The target is the archaeal nascent polypeptide-associated complex protein.

Target sequence: MFKMNPSDMKKMMKRMGINVDVEEVKDAERVLIETSGDKNFVVEQPSVTFLKMKGQTIIYVIGSLKEIEKEETTHQKRELEILEDDVQLVAAEAGVSLEEARKALEITNGDIAQAIMLLSAKKG

Starting antibody Fv, numbered sequentially along each chain: VH: QVQLQQSGPRLVRPSQTLSLTCAISGDSVTNNSYSWSWIRQSPSRGLEWLGRTFYVGRALNYYAVSVKSRITVNPDTSRNQFTLQLNSVTPEDTALYYCARAPLKSRRDGVFAYWGQGTLVTVSS VL: QSALTQPASVSGSPGQSITISCTGTSSDSGSVKYVSWYQQHPDKAPKVLLYDVSKRPSGVSSRFSGSKSGNTASLTISGLQAEDQADYHCSSPGSALTVVFGGGTKLTVL

All structures and binding effects here are computed rather than measured, and could be mistaken.

## Mutant 1

Our model estimates that heavy L104→R, light K33→G and light L97→W together greatly diminish binding. Originally, heavy L104 shares a backbone hydrogen bond with target I112, light K33 grazes target L83, and light L97 rests against target L89 and I112. Tryptophan may crowd that hydrophobic patch, but the mutant cannot be placed reliably, so the cause stays open.

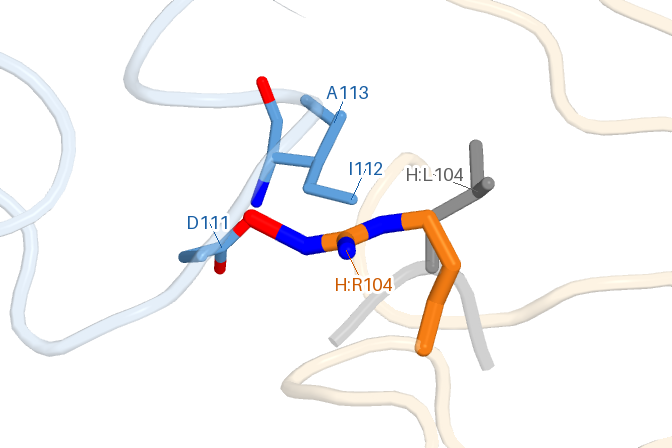
Heavy L104→R, with the old side chain gray, the new one orange, and target D111, I112 and A113 blue. Throughout, dashed lines are the polar contacts of just the one model drawn; a bond that most other predictions lack is treated as absent in the text.

## Mutant 2

One would expect the mutant with heavy L60→F, light R56→Y and light P93→L to bind more weakly than the starting design. Heavy L60 lies against target E93 and light P93 against target L83, while light R56 has no lasting contact. The new binding geometry is uncertain, and no single substitution can be blamed.

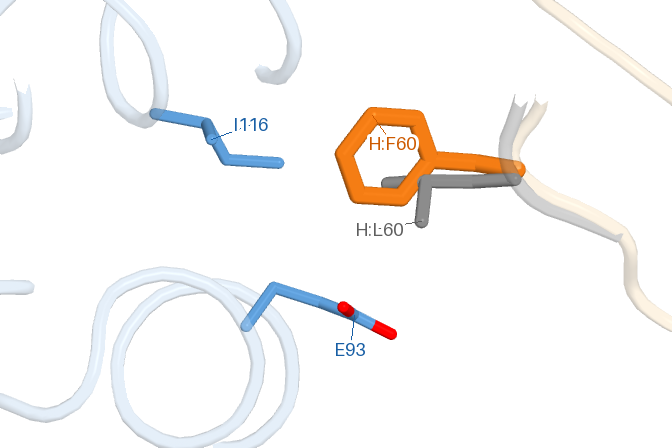
Heavy L60→F, overlaid on the earlier pose, with target E93 and I116.

## Mutant 3

From what the model says, light Y34→F likely has little effect on binding. Removing the hydroxyl costs a hydrogen bond and packing with target E81, but the ring still meets target L83, which suggests that the hydrophobic contact matters more. The starting design stays.

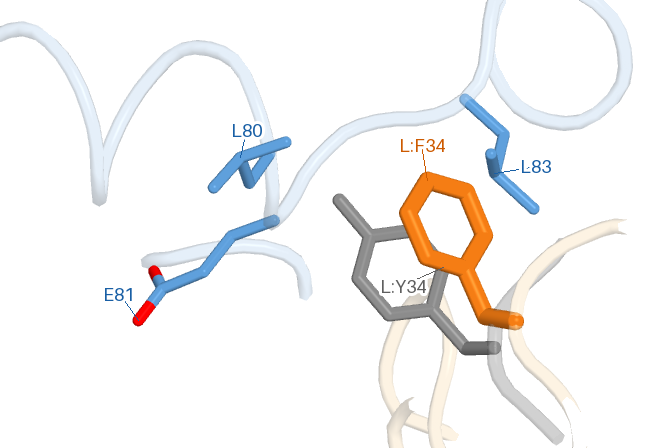
Light Y34→F with target L80, E81 and L83.

## Mutant 4

Heavy R107→G produces tighter predicted binding than the starting design. Arginine lies along target E81 and L83, whereas glycine only brushes target L83 and D86. However, heavy S106 now packs against target D86, and light K33 gains packing and a salt bridge with target E81. Removing a long side chain plausibly lets these residues settle closer. This becomes the best design so far.

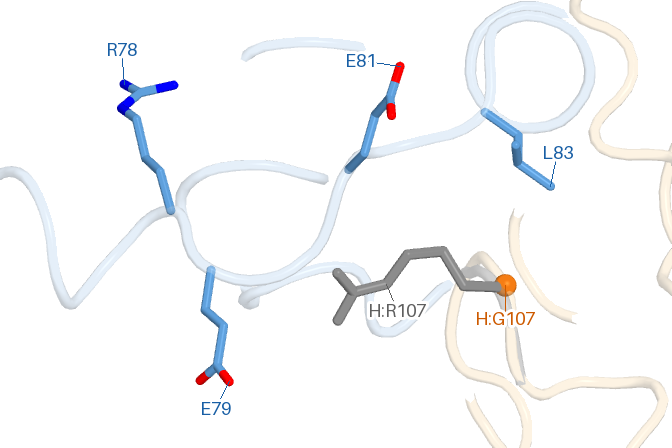
Heavy R107→G with target R78, E79, E81 and L83.

## Mutant 5

The mutant combining heavy R58→K, S106→G and D109→L is predicted to bind far less avidly than the best design so far. Heavy K58 fails to keep arginine's salt bridge to target E93. Heavy S106 hydrogen-bonds to target D86 and the backbones of target L83 and G110, all of which glycine merely skims. Heavy L109 reaches target I112, but light Y34 and P93 lose target L83. The losses probably outweigh the new packing.

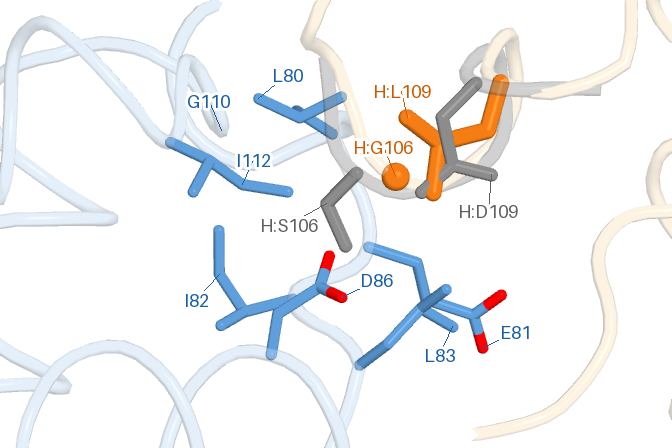
Heavy S106→G and D109→L with target residues including L83, D86, G110 and I112.

## Mutant 6

With light P93→W, the modelled complex seems more loosely bound. Both residues touch target L83, so the contacts do not explain the drop. Perhaps proline's small, rigid ring supports a loop shape that tryptophan disturbs.

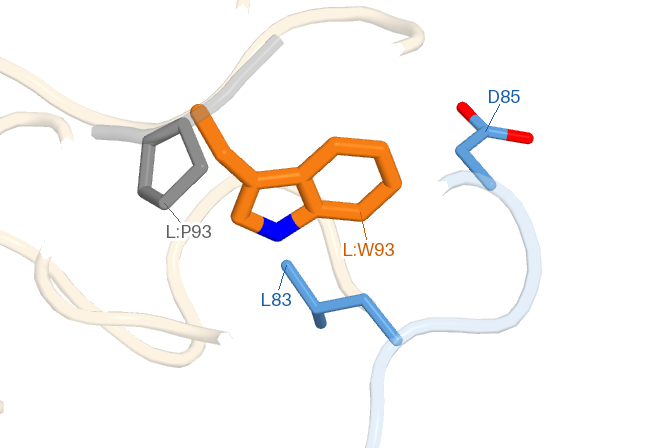
Light P93→W with target L83 and D85, the old binder overlaid on the new pose.

## Mutant 7

Our model estimates that heavy K105→I, light K55→R and light S58→Q together boost binding. Heavy K105 touches target L80, N109 and G110; isoleucine keeps G110 and trades the others for target H75 and D111. Light position 55 gives up a salt bridge with target E79 and only grazes target R78. Light position 58, previously without a stable partner, hydrogen-bonds to the backbone of target T35. Isoleucine's compact packing or glutamine's longer reach may help, but their effects cannot be separated. All three substitutions carry forward.

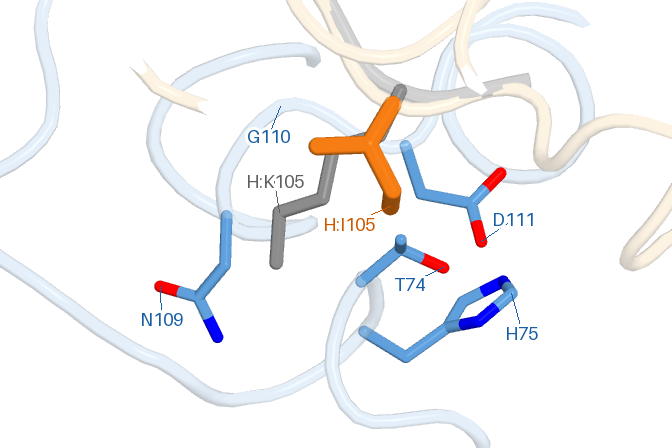
Heavy K105→I with target H75, N109, G110 and D111, the old binder overlaid on the new pose.

## Mutant 8

One would expect heavy V56→Y, S106→T and R108→H to bind much more weakly than the best design so far. Heavy V56 sits against target A113, I116 and M117, heavy S106 holds its hydrogen-bond network, and heavy R108 bonds to the backbones of target T74 and Q76. Extra bulk at heavy 56 or 106 may not fit, though there is no dependable structure to confirm this.

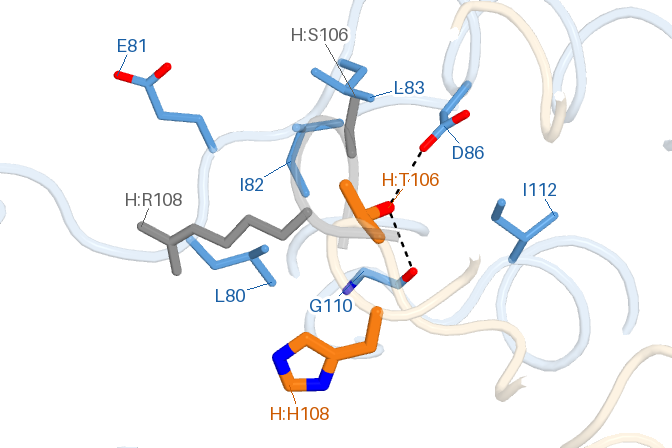
Heavy S106→T and R108→H with target residues including I82, L83, D86 and G110.

## Mutant 9

According to the model, combining heavy P103→H, heavy L104→N and light G94→K likely diminishes binding. Heavy position 103 loses target T74, light position 94 loses its faint touch on target D85, and heavy I105 leaves target D111. Heavy N104 keeps the backbone bond to target I112 and adds target A113, and light S95 meets target D85, but these gains apparently do not compensate.

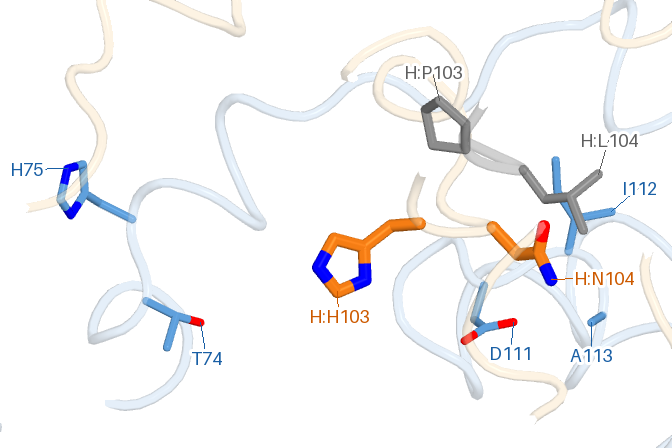
Heavy L104→N and P103→H with target T74, H75, D111, I112 and A113.

## Mutant 10

Heavy N32→H produces predicted binding roughly equivalent to that of the best design so far. Both side chains lean on target M117, so histidine seems to do the same job. Asparagine stays.

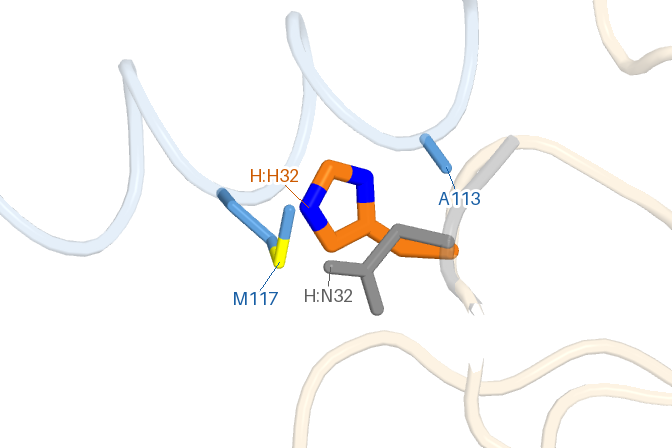
Heavy N32→H with target A113 and M117, the old binder overlaid on the new pose.

## Mutant 11

The mutant with heavy L104→N alone is expected to bind about as well as the best design so far, and is not kept. The bond to target I112 survives, as it uses only backbone atoms. Asparagine adds contact with target A113, while heavy S106 loses target I82. The drop in mutant 9 therefore probably involves its other substitutions.

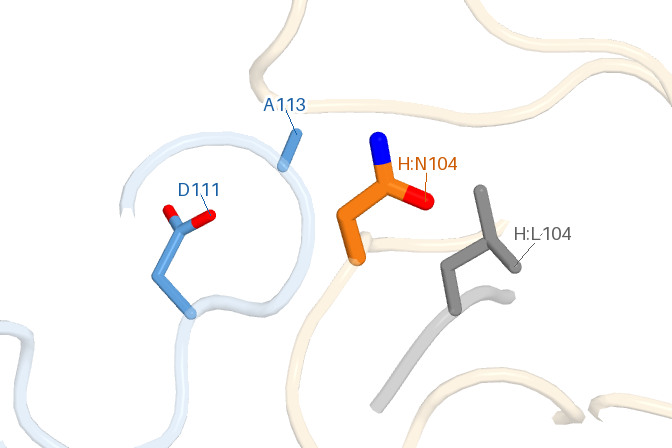
Heavy L104→N with target D111 and A113.

## Mutant 12

With heavy N32→Y, L104→W and S106→E, the computed complex seems far more loosely bound, and its arrangement is unclear. All three enlarge interface residues: heavy 32 beside target M117, heavy 104 beside target I112, and heavy 106 beside target D86. Glutamate could both crowd the serine's site and repel that aspartate, although its effect is not isolated.

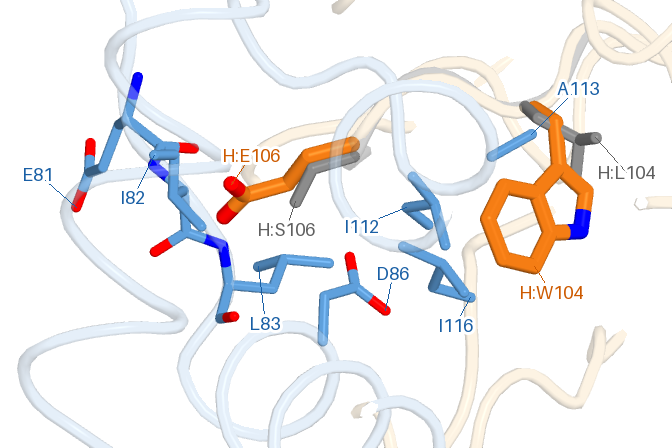
Heavy S106→E and L104→W, overlaid on the earlier pose, with target residues including L83, D86 and I112.

## Mutant 13

Our model estimates that heavy L104→V leaves binding about unchanged. Valine keeps the backbone bond and adds packing against target I112 and A113, with no evident benefit. Since leucine, asparagine and valine fare alike, the backbone appears to do the work here. Leucine stays.

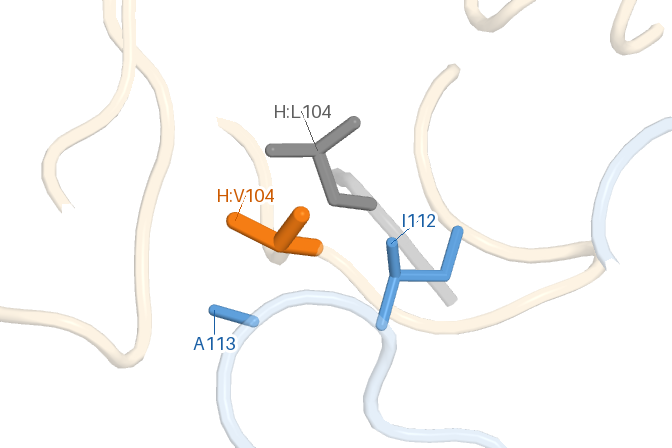
Heavy L104→V with target I112 and A113.

## Mutant 14

One would expect heavy Y34→K, heavy R108→L and light Y34→Q together to weaken binding relative to the best design so far. Heavy position 34 loses target H75. Heavy L108 still touches target R78 but lacks arginine's hydrogen bonds to target T74 and Q76. Light Q34 hydrogen-bonds to target E81, yet gives up the ring's packing against target R78, E81 and L83. New contacts from light A96 to target D85 and L89 seem insufficient to offset this.

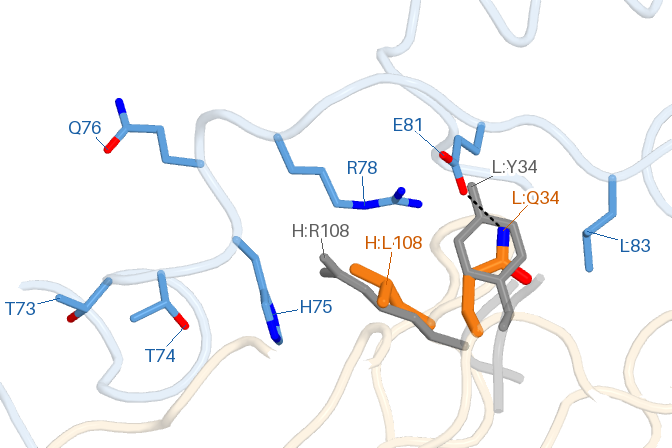
Light Y34→Q and heavy R108→L with target residues including T74, Q76, R78, E81 and L83.

## Mutant 15

From what the model says, heavy L60→E likely diminishes binding sharply. Glutamate lies against target E93 as leucine does, but brings a negative charge next to another, making repulsion the natural explanation. Heavy F54 also loses target I116, and heavy I105 loses target D111.

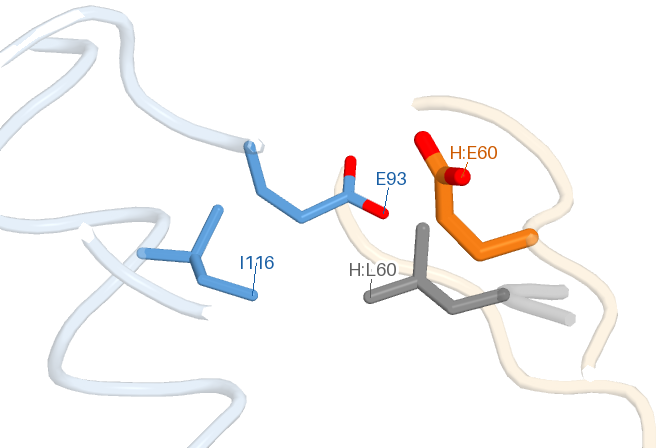
Heavy L60→E with target E93 and I116.

## Mutant 16

Heavy V56→I, heavy D109→A and light S95→P produce tighter predicted binding than the best design so far. Isoleucine covers the same target A113, I116 and M117 as valine, with a larger hydrophobic side chain. Alanine makes no lasting contact but removes a negative charge near target D86. Proline rests against target D85, which serine only brushes. Any of these could help, despite heavy F54 losing target I116 and light L97 losing target I112. All three are kept.

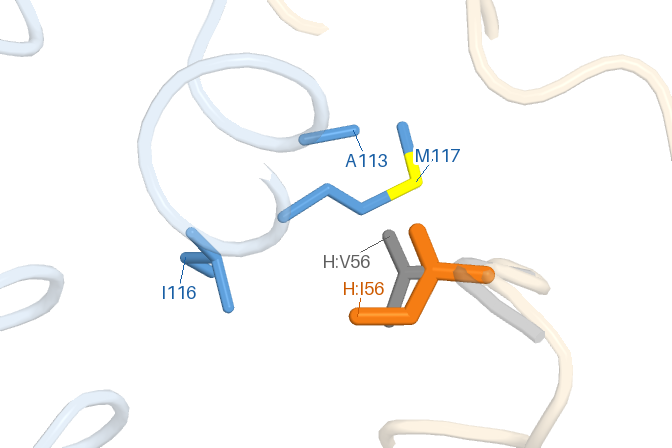
Heavy V56→I with target A113, I116 and M117, the old binder overlaid on the new pose.

## Mutant 17

The mutant with heavy N32→D, L60→I and S106→P is predicted to bind far less avidly than the best design so far. Beforehand, heavy N32 hydrogen-bonds to target Q114 and touches target M117, while heavy L60 meets target E93. Proline has neither a hydroxyl nor a backbone NH, so it could dismantle the network around heavy 106. Without a trustworthy pose, this remains conjecture.

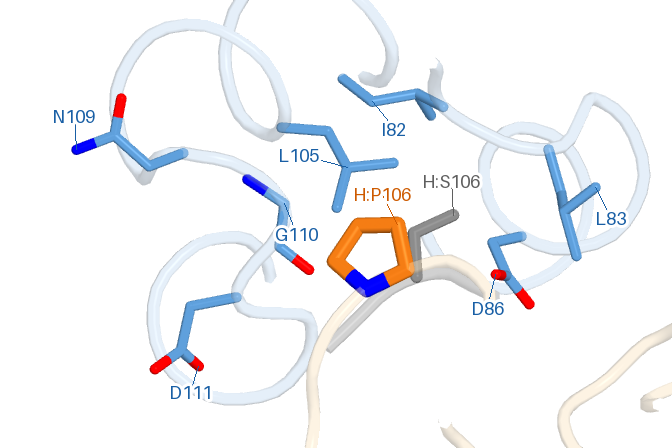
Heavy S106→P, overlaid on the earlier pose, with target residues including I82, L83, D86 and G110.

## What the predictions favor

The best design overall is mutant 16, predicted to bind far better than the start and modelled with a confident interface. It carries heavy V56→I, K105→I, R107→G and D109→A, with light K55→R, S58→Q and S95→P.

Final sequence: VH: QVQLQQSGPRLVRPSQTLSLTCAISGDSVTNNSYSWSWIRQSPSRGLEWLGRTFYIGRALNYYAVSVKSRITVNPDTSRNQFTLQLNSVTPEDTALYYCARAPLISGRAGVFAYWGQGTLVTVSS VL: QSALTQPASVSGSPGQSITISCTGTSSDSGSVKYVSWYQQHPDKAPKVLLYDVSRRPQGVSSRFSGSKSGNTASLTISGLQAEDQADYHCSSPGPALTVVFGGGTKLTVL

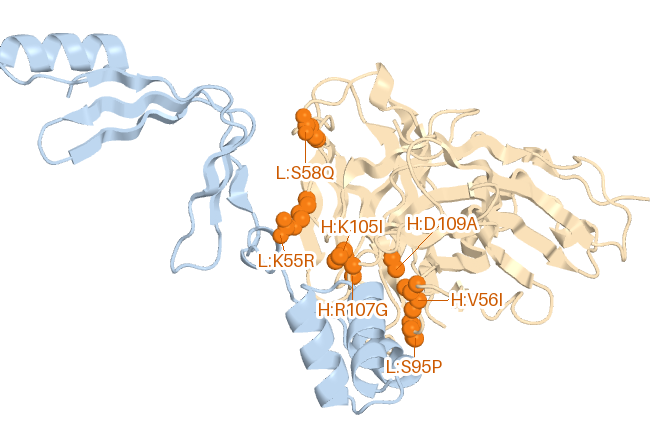
The final complex, with the target pale blue, the binder pale orange, and side chains that differ from the start as orange spheres.

The predictions favor a heavy CDR3 that fits closely against the target. Serine at heavy 106 supplies hydrogen bonds to target L83, D86 and G110, and the backbone of heavy 104 holds target I112 with leucine, valine or asparagine. Glycine at heavy 107 is the only improvement shown in isolation. Every mutant replacing heavy S106 fares much worse, although each also carries other substitutions.

Around this core, they favor hydrophobic packing: isoleucine at heavy 56 against target A113, I116 and M117, an aromatic ring at light 34 and proline at light 93 against target L83, and leucine at light 97 against target L89. The target's acidic residues pair with positive or hydrogen-bonding partners, E81 with light K33 and E93 with heavy R58 and Y62.

The predictions argue against tryptophan at light 93 and against negative charge beside the target's carboxylates, clearly at heavy 60 and possibly at heavy 109.